Engineer: The target is the lipopolysaccharide transport protein LptA from Desulfurispira natronophila, possibly just one domain of it: MLTYWVSATYANTVNRSTVESDHLEISAQTGESKFWGNVVFESPQYLLYSGYLLVKSQKDDGDRWQVKELHAWDEVRLLYEDKRGFSDELFYYHDEQIIELVGNARLVDNTGSMEAPLITIYEPTGEVVVKGDEHQRIRVIFED

The starting binder is an antibody Fv: VH: EVQLQESGPSLVKPSQTLSLTCSVTGDSNPYARSSWIRKFPGNKLEYMGYIKGKGNTEYHPSLKSRISITRDTSKNQYYLQLNSVTTEDTATYYCARRLLDYWGQGTSVTVSS VL: DIVLTQSPATLSVTPGDSVSLSCRASQSVELLLHWYQQKSHESPRLLIKYATRLQSGIPSRFSGSGSGTDFTLSINSVETEDFGMYFCQQVGGFPYTFGGGTKLEIK

Co-folded model of the target and the binder:
């Protein structure tokens, strides 16, 4: 029986991050890593589940790989503190310290939920910015 | 390494205000979720509330009328005020950060005449 | 409020035994459940986050399982340092709540 188990570790500002998946393809030319099949990305702050994940990384001054960008798609689910995020795609940009939930985005917590084509989370503050577009309006539900 | 330390009085009289300070070191994000939890005699834990982001607070409904959680991000400190205390507020008070993966040592507070 | 019921209240074991601790929620919290250890005269320590994810620095003999309303913390081959209180906590609905705890003690 052939069972794939793939794990990769990345250095980040505070702690390390890991990725688990059924499959991994690494480009030696670009340093990009594509994971697919039941992907789980874990950092100290959040968990990300998807069918596919592309990791773009760069070596830091200490010759360690650091995540610069993440692109996840196919059944994206984000667990971030007490929040649950859902979208068609997710983008993470390290230098901007933002997480974007793109396409049919939904963010749910104990105070309610919001739905939009784009939800942006600013990591340092936890601020959430929600934007509609010409095809989908913003919907917010407040709960007691 | 993130470290949290509670400070404040160990004895408070009924009807007075309990005021505690949590000092945080080793965490570069002063906006992180910052919580107060207490443990009653008999090992019962209660999540009292938090402050996060640009000052969003959430308080346990049973405490909502008499609790305040505030902070000073320039000092990386946050504070608990609990008004009109009774003997039922006797507990060990903890501050904690983020997913409660960082806890202070706890400070024992007794409310008695 | 979401009530978390932990069982058993006390579990007496010999070092080397493998044990399971139960936490049941009065309504679904999906994966938004955490496990903590608190030894005498210490602060709680996070063991498992999001039901199944082992916290960094925690020995691999600890594991978590479950989702929704039924959760289990497992300790494979209990060591003497593991004795103490174990609490589950839900963050699926505010107010966040803790279970009543399970005391793991030496037989």
């Amino acid at each position: 029986m052939l069972t794939y188990w793939v794990s990769a570790t990345y250095a980040n500002t505070v702690n390390r991050s890991t990725v688990e998946s059924d499959h991994l393809e690494i480009s030696a030319q670009t340093g990009e890593s594509k994971f697919w099949g039941n992907v789980v990305f874990e950092s100290p702050q959040y968990l990300l589940y998807s069918g596919y994940l592309l990791v773009k990384s760069q070596k830091d001054d200490g010759d360690r790989w650091q995540v610069k960008e993440l692109h996840a798609w196919d059944e994206v689910r984000l667990l971030y503190e007490d929040k649950r995020g859902f979208s068609d795609e997710l983008f993470y940009y390290h230098d901007e310290q933002i997480i974007e939930l793109v396409g049919n985005a939904r963010l749910v917590d104990n105070t309610g939920s919001m739905e939009a084509p784009l939800i942006t989370i600013y990591e340092p503050t936890g601020e959430v910015v929600v934007k509609g577009d010409e095809h989908q309006r913003i919907r917010v539900i407040f709960e007691d | 390494e993130v470290q949290l330390q509670e400070s404040g009085p160990s004895l408070v009289k009924p009807s007075q205000t309990l005021s505690l300070t949590c000092s945080v070191t080793g965490d570069s994000n002063p906006y992180a979720r910052s919580s107060w939890i207490r443990k009653f005699p008999g090992n019962k834990l209660e999540y009292m509330g938090y402050i996060k982001g640009k000052g969003n607070t959430e308080y346990h409904p049973s405490l909502k009328s008499r609790i305040s959680i505030t902070r000073d991000t320039s000092k990386n400190q946050y504070y608990l005020q609990l008004n009109s205390v009774t003997t039922e507020d006797t507990a060990t008070y903890y501050c904690a950060r983020r997913l409660l993966d960082y806890w202070g040592q706890g400070t024992s507070v007794t409310v008695s005449s | 409020d979401i009530v978390l019921t932990q069982s058993p209240a006390t579990l007496s074991v010999t070092p080397g035994d493998s044990v399971s601790l139960s936490c049941r929620a009065s309504q679904s919290v999906e994966l938004l459940l955490h496990w903590y250890q608190q030894k005498s005269h210490e602060s709680p320590r996070l063991l498992i986050k999001y039901a199944t994810r082992l916290q960094s620095g925690i020995p691999s003999r600890f594991s978590g399982s479950g989702s929704g309303t039924d959760f289990t913390l497992s300790i494979n081959s209990v060591e003497t340092e593991d004795f103490g209180m174990y609490f589950c906590q839900q963050v699926g609905g505010f107010p966040y709540t803790f279970g009543g705890g399970t005391k793991l003690e030496i037989k």

Where does it sit?

Analyst: Across strands and loops that include target Glu42, Pro44, Leu47, Leu79 through Arg84, and Pro124 through Glu127. HC and LC mark the binder's heavy and light chains, each numbered sequentially. All structures and binding effects here are computed, not measured.

Engineer: What comes of the first step, HC K52E with HC L99N?

Analyst: Predicted affinity increases greatly, and both edits enter the baseline, the best design so far. HC Lys52 faces a like charge in target Lys83, whereas glutamate forms a salt bridge with it, despite lying near target Glu81. HC Asn99 keeps leucine's packing against Glu81 and adds a hydrogen bond to its backbone. Either edit could explain the gain.

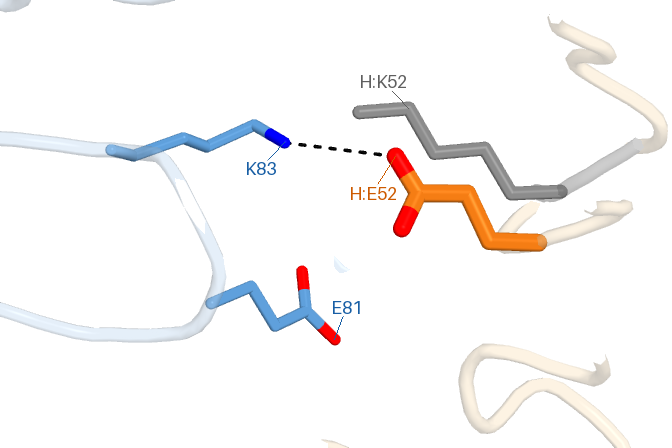
HC K52E beside target Glu81 and Lys83, with the old side chain gray, the new one orange and target residues blue. Only one of the repeated predictions is pictured each time, with dashes for its possible hydrogen bonds; the text goes by what most predictions agree on, which may be fewer bonds.

Engineer: What about HC S28D, LC Y50V and LC G93R?

Analyst: The modelled interface deteriorates sharply, with no reliable placement of the binder. In the baseline, LC Tyr50 lies against target Leu47, Leu79 and Tyr80 and hydrogen-bonds to the Glu81 backbone. Valine lacks that reach, a likely cause since the other two positions start with little or no contact.

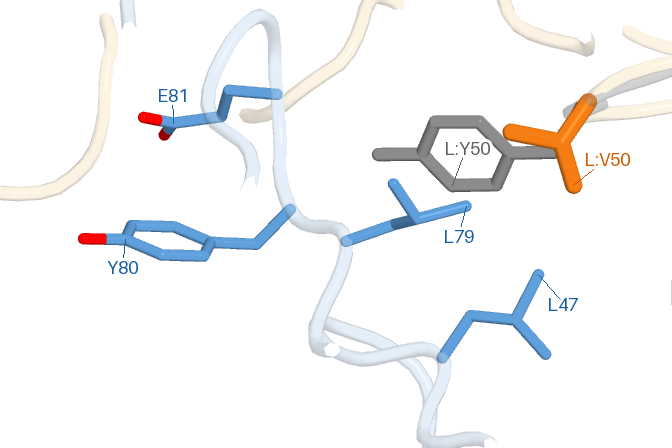
LC Y50V overlaid on the baseline pose, with target Leu47, Leu79, Tyr80 and Glu81.

Engineer: And HC Y102L, LC L31F and LC F94K?

Analyst: They are predicted to be very harmful. LC Phe94 rests on target Asn110, LC Leu31 grazes target Arg77, and HC Tyr102 has no stable contact. The variant's binding mode is uncertain, and these modest contacts don't explain the loss.

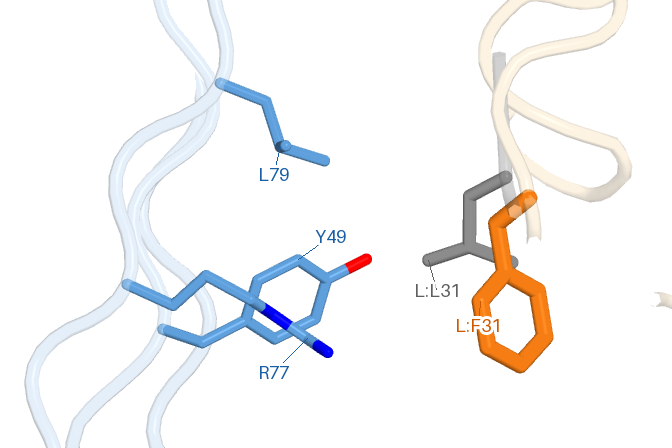
LC L31F overlaid on the baseline pose, with target Tyr49, Arg77 and Leu79.

Engineer: How does HC R98M fare with LC Y50F?

Analyst: Predicted affinity decreases steeply, and no dependable complex emerges. Phenylalanine keeps the ring of LC Tyr50 but drops the hydroxyl, so the hydrogen bond to target Glu81 may matter. HC Arg98 only brushes target Gln45, though losing its charge could contribute.

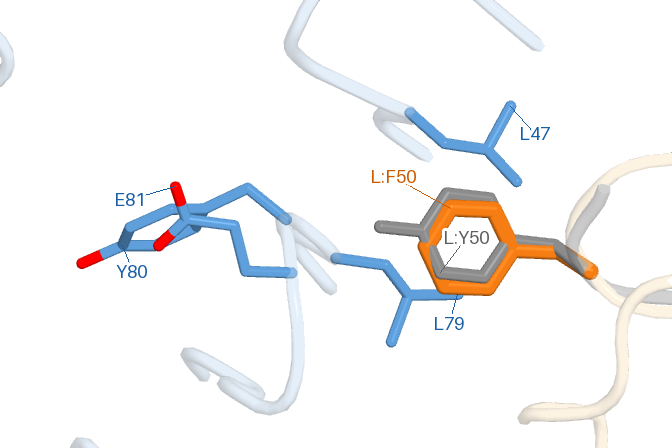
LC Y50F overlaid on the baseline pose, with target Leu47, Leu79, Tyr80 and Glu81.

Engineer: What follows from HC G53E, LC S56N and LC G92V?

Analyst: This step is expected to reduce affinity greatly. LC Ser56 hydrogen-bonds to target Arg16, while HC Gly53 and LC Gly92 skim target Thr125 and Asn110, respectively. Replacing glycines may crowd or strain the loops, but the new geometry is too uncertain to tell.

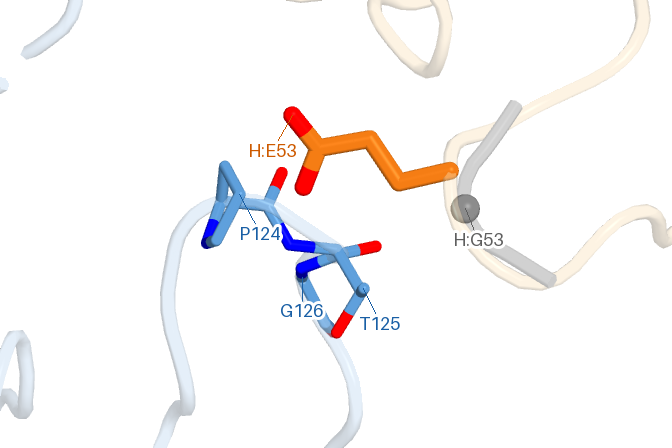
HC G53E overlaid on the baseline pose, with target Pro124, Thr125 and Gly126.

Engineer: And HC D101S, LC E30D and LC L32V?

Analyst: The modelled interface improves greatly, making this the new baseline. LC Asp30 keeps the salt bridge to target Arg84 and LC Val32 keeps the packing against it, both with shorter side chains. HC Ser101 gives up aspartate's faint contact with target Pro44.

The binder also shifts: HC Arg98 settles against target Pro44, LC Lys49 pairs with target Glu42, and HC Glu52 escapes the like charge of target Glu81, although LC Tyr50 leaves target Leu47. Smaller residues may permit a better fit, but no single edit can take the credit.

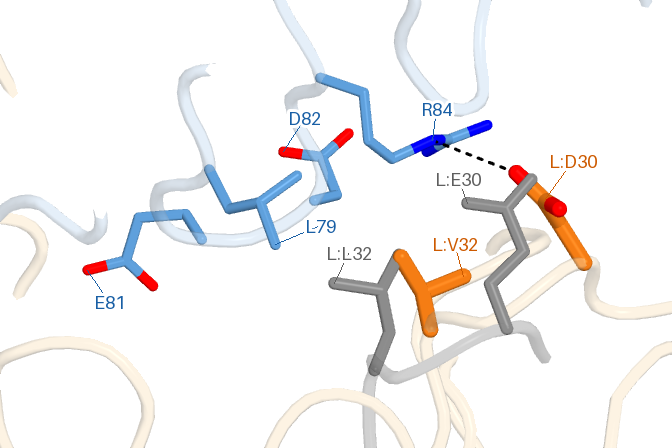
LC L32V and LC E30D with target Leu79, Glu81, Asp82 and Arg84.

Engineer: From there, what do HC R33N and LC G93N do?

Analyst: Predicted affinity decreases sharply, leaving no trustworthy pose. HC Arg33 lies along target Glu81 and forms a salt bridge with target Asp82, which neutral asparagine cannot do. That seems the likelier cause, as LC Gly93 hardly reaches target Asn110.

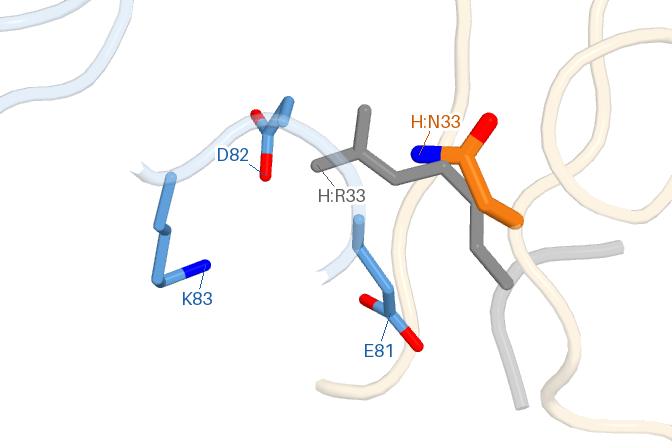
HC R33N with target Glu81, Asp82 and Lys83.

Engineer: What about HC N29D, HC K54G and LC F94W?

Analyst: Together they are predicted to be very harmful, and the binder's position becomes unclear. HC Asn29 hydrogen-bonds to the backbone of target Pro124, and aspartate's side chain cannot donate such a bond. Glycine removes the salt bridge from HC Lys54 to target Glu127. Both losses may count, while LC Phe94 now only grazes target Asn110.

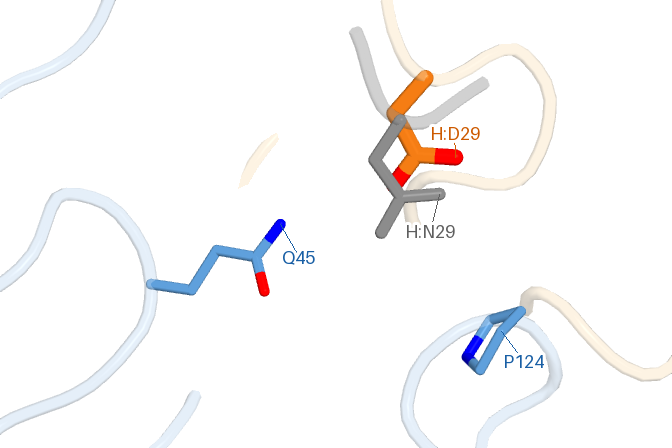
HC N29D with target Gln45 and Pro124.

Engineer: And HC N29T with LC Y50S?

Analyst: The modelled interface deteriorates severely, with no convincing arrangement. Serine has a hydroxyl but is probably too short to reach the backbone of target Tyr80 and Glu81, as LC Tyr50 now does. HC Thr29 may also miss the bond to target Pro124.

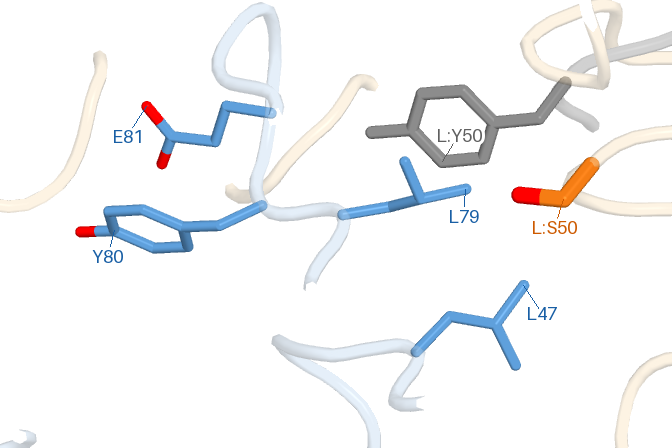
LC Y50S with target Leu47, Leu79, Tyr80 and Glu81.

Engineer: How about HC R98H, LC V91H and LC F94T?

Analyst: They are predicted to be harmless but bring no clear gain, so the baseline stays. HC His98 still lies against target Pro44 and trades arginine's hydrogen bond to target Gln45 for packing. LC His91 meets target Asp82 as valine does, and LC Thr94 stays marginal at target Asn110. Similar contacts may explain the tolerance.

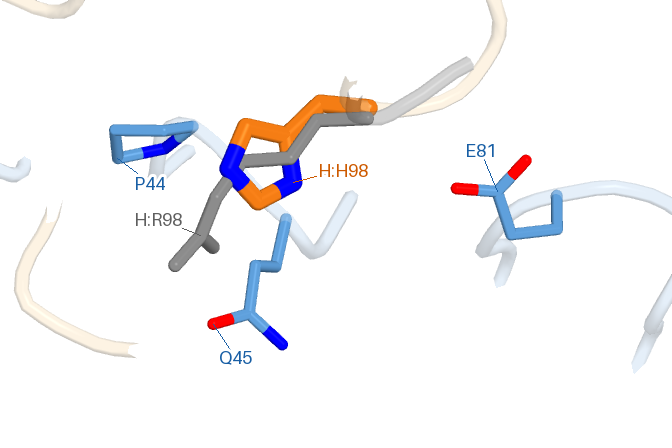
HC R98H with target Pro44, Gln45 and Glu81.

Engineer: What happens with HC G26N, HC N29G and HC Y31G?

Analyst: Predicted affinity decreases. HC Gly29 loses asparagine's hold on target Pro124, and HC Gly31 retains only a trace of tyrosine's packing against Pro124 and Thr125. HC Asn26 makes firmer contact with target Val14, apparently too little to compensate.

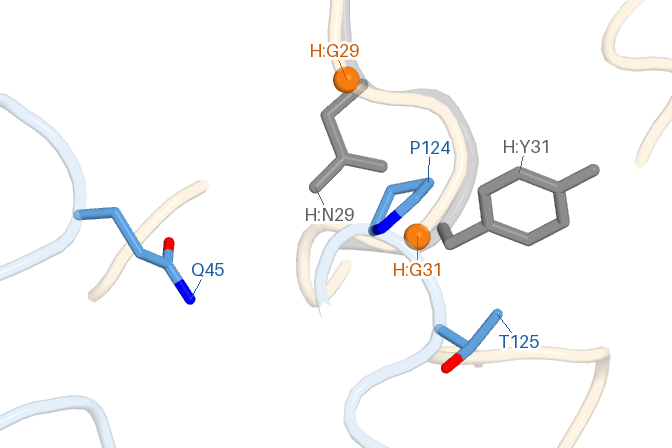
HC Y31G and HC N29G with target Gln45, Pro124 and Thr125.

Engineer: And HC Y31W, HC G53F and LC Y50W?

Analyst: These are expected to reduce affinity greatly, and no clear binding mode remains. HC positions 31 and 53 both adjoin target Thr125, where larger residues may crowd each other. LC Trp50 is aromatic but may not reproduce tyrosine's bonds to the target backbone.

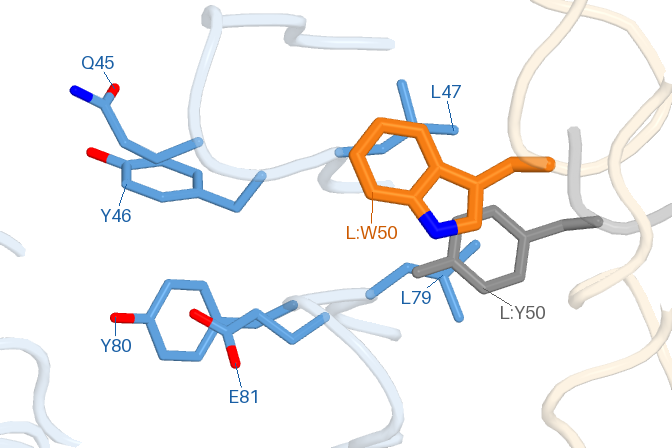
LC Y50W with target Leu47, Leu79, Tyr80, Glu81 and their neighbours.

Engineer: What of HC S28Y, HC G53Y and LC Y50R?

Analyst: The modelled interface deteriorates drastically, leaving the pose unresolved. LC Arg50 would put a charge where a ring covers target Leu79, plausibly a poor exchange. HC Tyr53 adds bulk near target Thr125, while HC Ser28 has no lasting contact to lose.

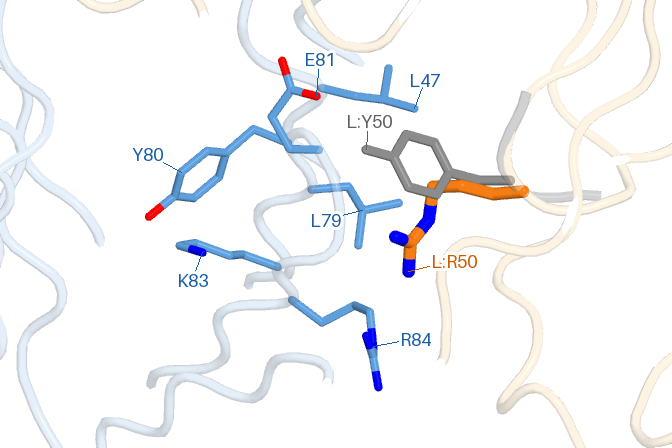
LC Y50R overlaid on the baseline pose, with target Leu47, Leu79, Tyr80, Glu81, Lys83 and Arg84.

Engineer: And LC D30N with LC Y50H?

Analyst: The pair is predicted to be very harmful, and the binder cannot be placed reliably. LC Asn30 lacks the charge that pairs with target Arg84, and histidine may fall short of the backbone that LC Tyr50 reaches. Their effects can't be separated.

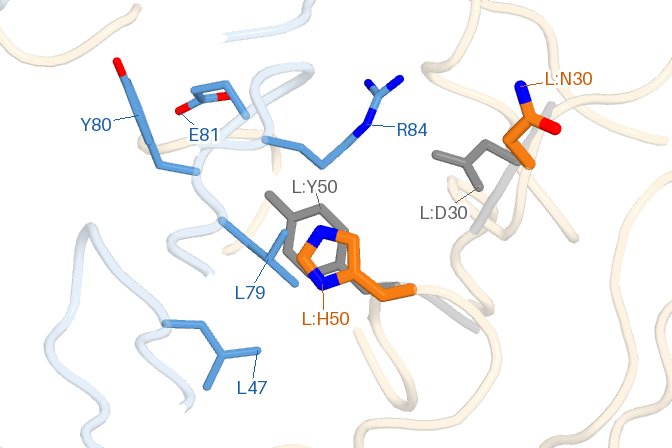
LC Y50H and LC D30N overlaid on the baseline pose, with target Leu47, Leu79, Tyr80, Glu81 and Arg84.

Engineer: What do HC S28G and LC K49R give?

Analyst: Predicted affinity decreases greatly. Yet LC Arg49 keeps the salt bridge to target Glu42, adds hydrogen bonds to the backbone of target Ser43 and Pro44, and meets target Leu47. HC Gly28 brushes target Val14. HC Arg98 does lose its packing against Pro44, but the contacts don't explain so large a drop.

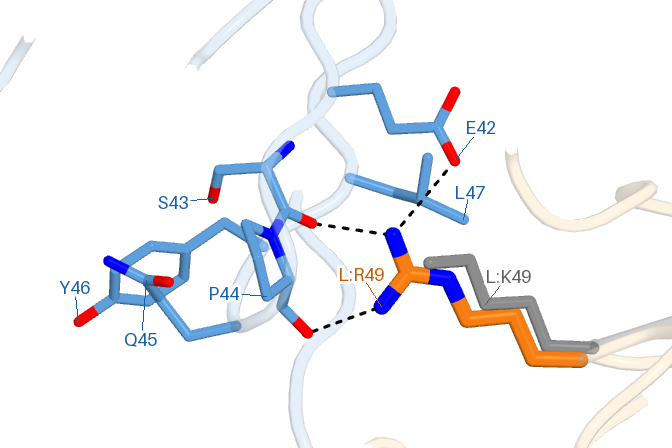
LC K49R with target Glu42 through Leu47.

Engineer: Which design is best overall?

Analyst: The one carrying HC K52E, HC L99N, HC D101S, LC E30D and LC L32V, with a confidently modelled interface and predicted affinity far above the start: VH: EVQLQESGPSLVKPSQTLSLTCSVTGDSNPYARSSWIRKFPGNKLEYMGYIEGKGNTEYHPSLKSRISITRDTSKNQYYLQLNSVTTEDTATYYCARRNLSYWGQGTSVTVSS VL: DIVLTQSPATLSVTPGDSVSLSCRASQSVDLVLHWYQQKSHESPRLLIKYATRLQSGIPSRFSGSGSGTDFTLSINSVETEDFGMYFCQQVGGFPYTFGGGTKLEIK

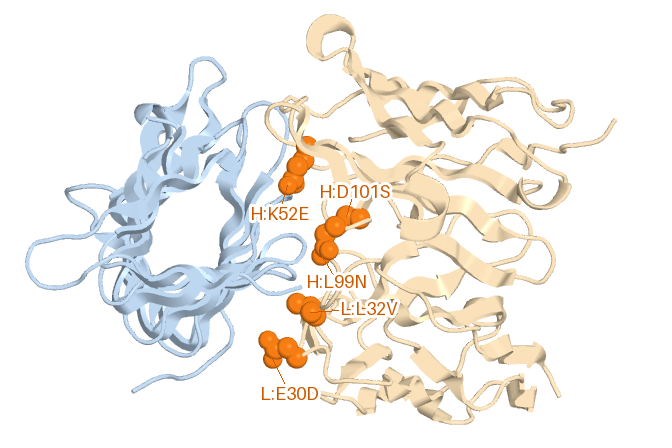
The final complex, with the target pale blue, the binder pale orange and side chains that differ from the start as orange spheres.

Engineer: So what does this target want from a binder?

Analyst: The predictions favor tyrosine at LC 50, covering target Leu79 and Tyr80 and hydrogen-bonding to the nearby backbone. Every replacement is predicted to be very harmful, though always alongside other edits. Around it they favor matched charges: HC Arg33 with target Asp82, HC Lys54 with target Glu127, LC Asp30 with target Arg84, and LC Lys49 and the unedited LC Arg53 with target Glu42.

They also favor HC Asn29 and Tyr31 against the target's Pro124 loop, HC Glu52 together with Asn99, and the smaller trio of LC Asp30, LC Val32 and HC Ser101. HC 98, LC 91 and LC 94 tolerate some change. As far as grouped edits can show, the predictions argue against removing paired charges, enlarging HC Gly53, cutting contact residues down to glycine, or assuming that added contacts mean a better design.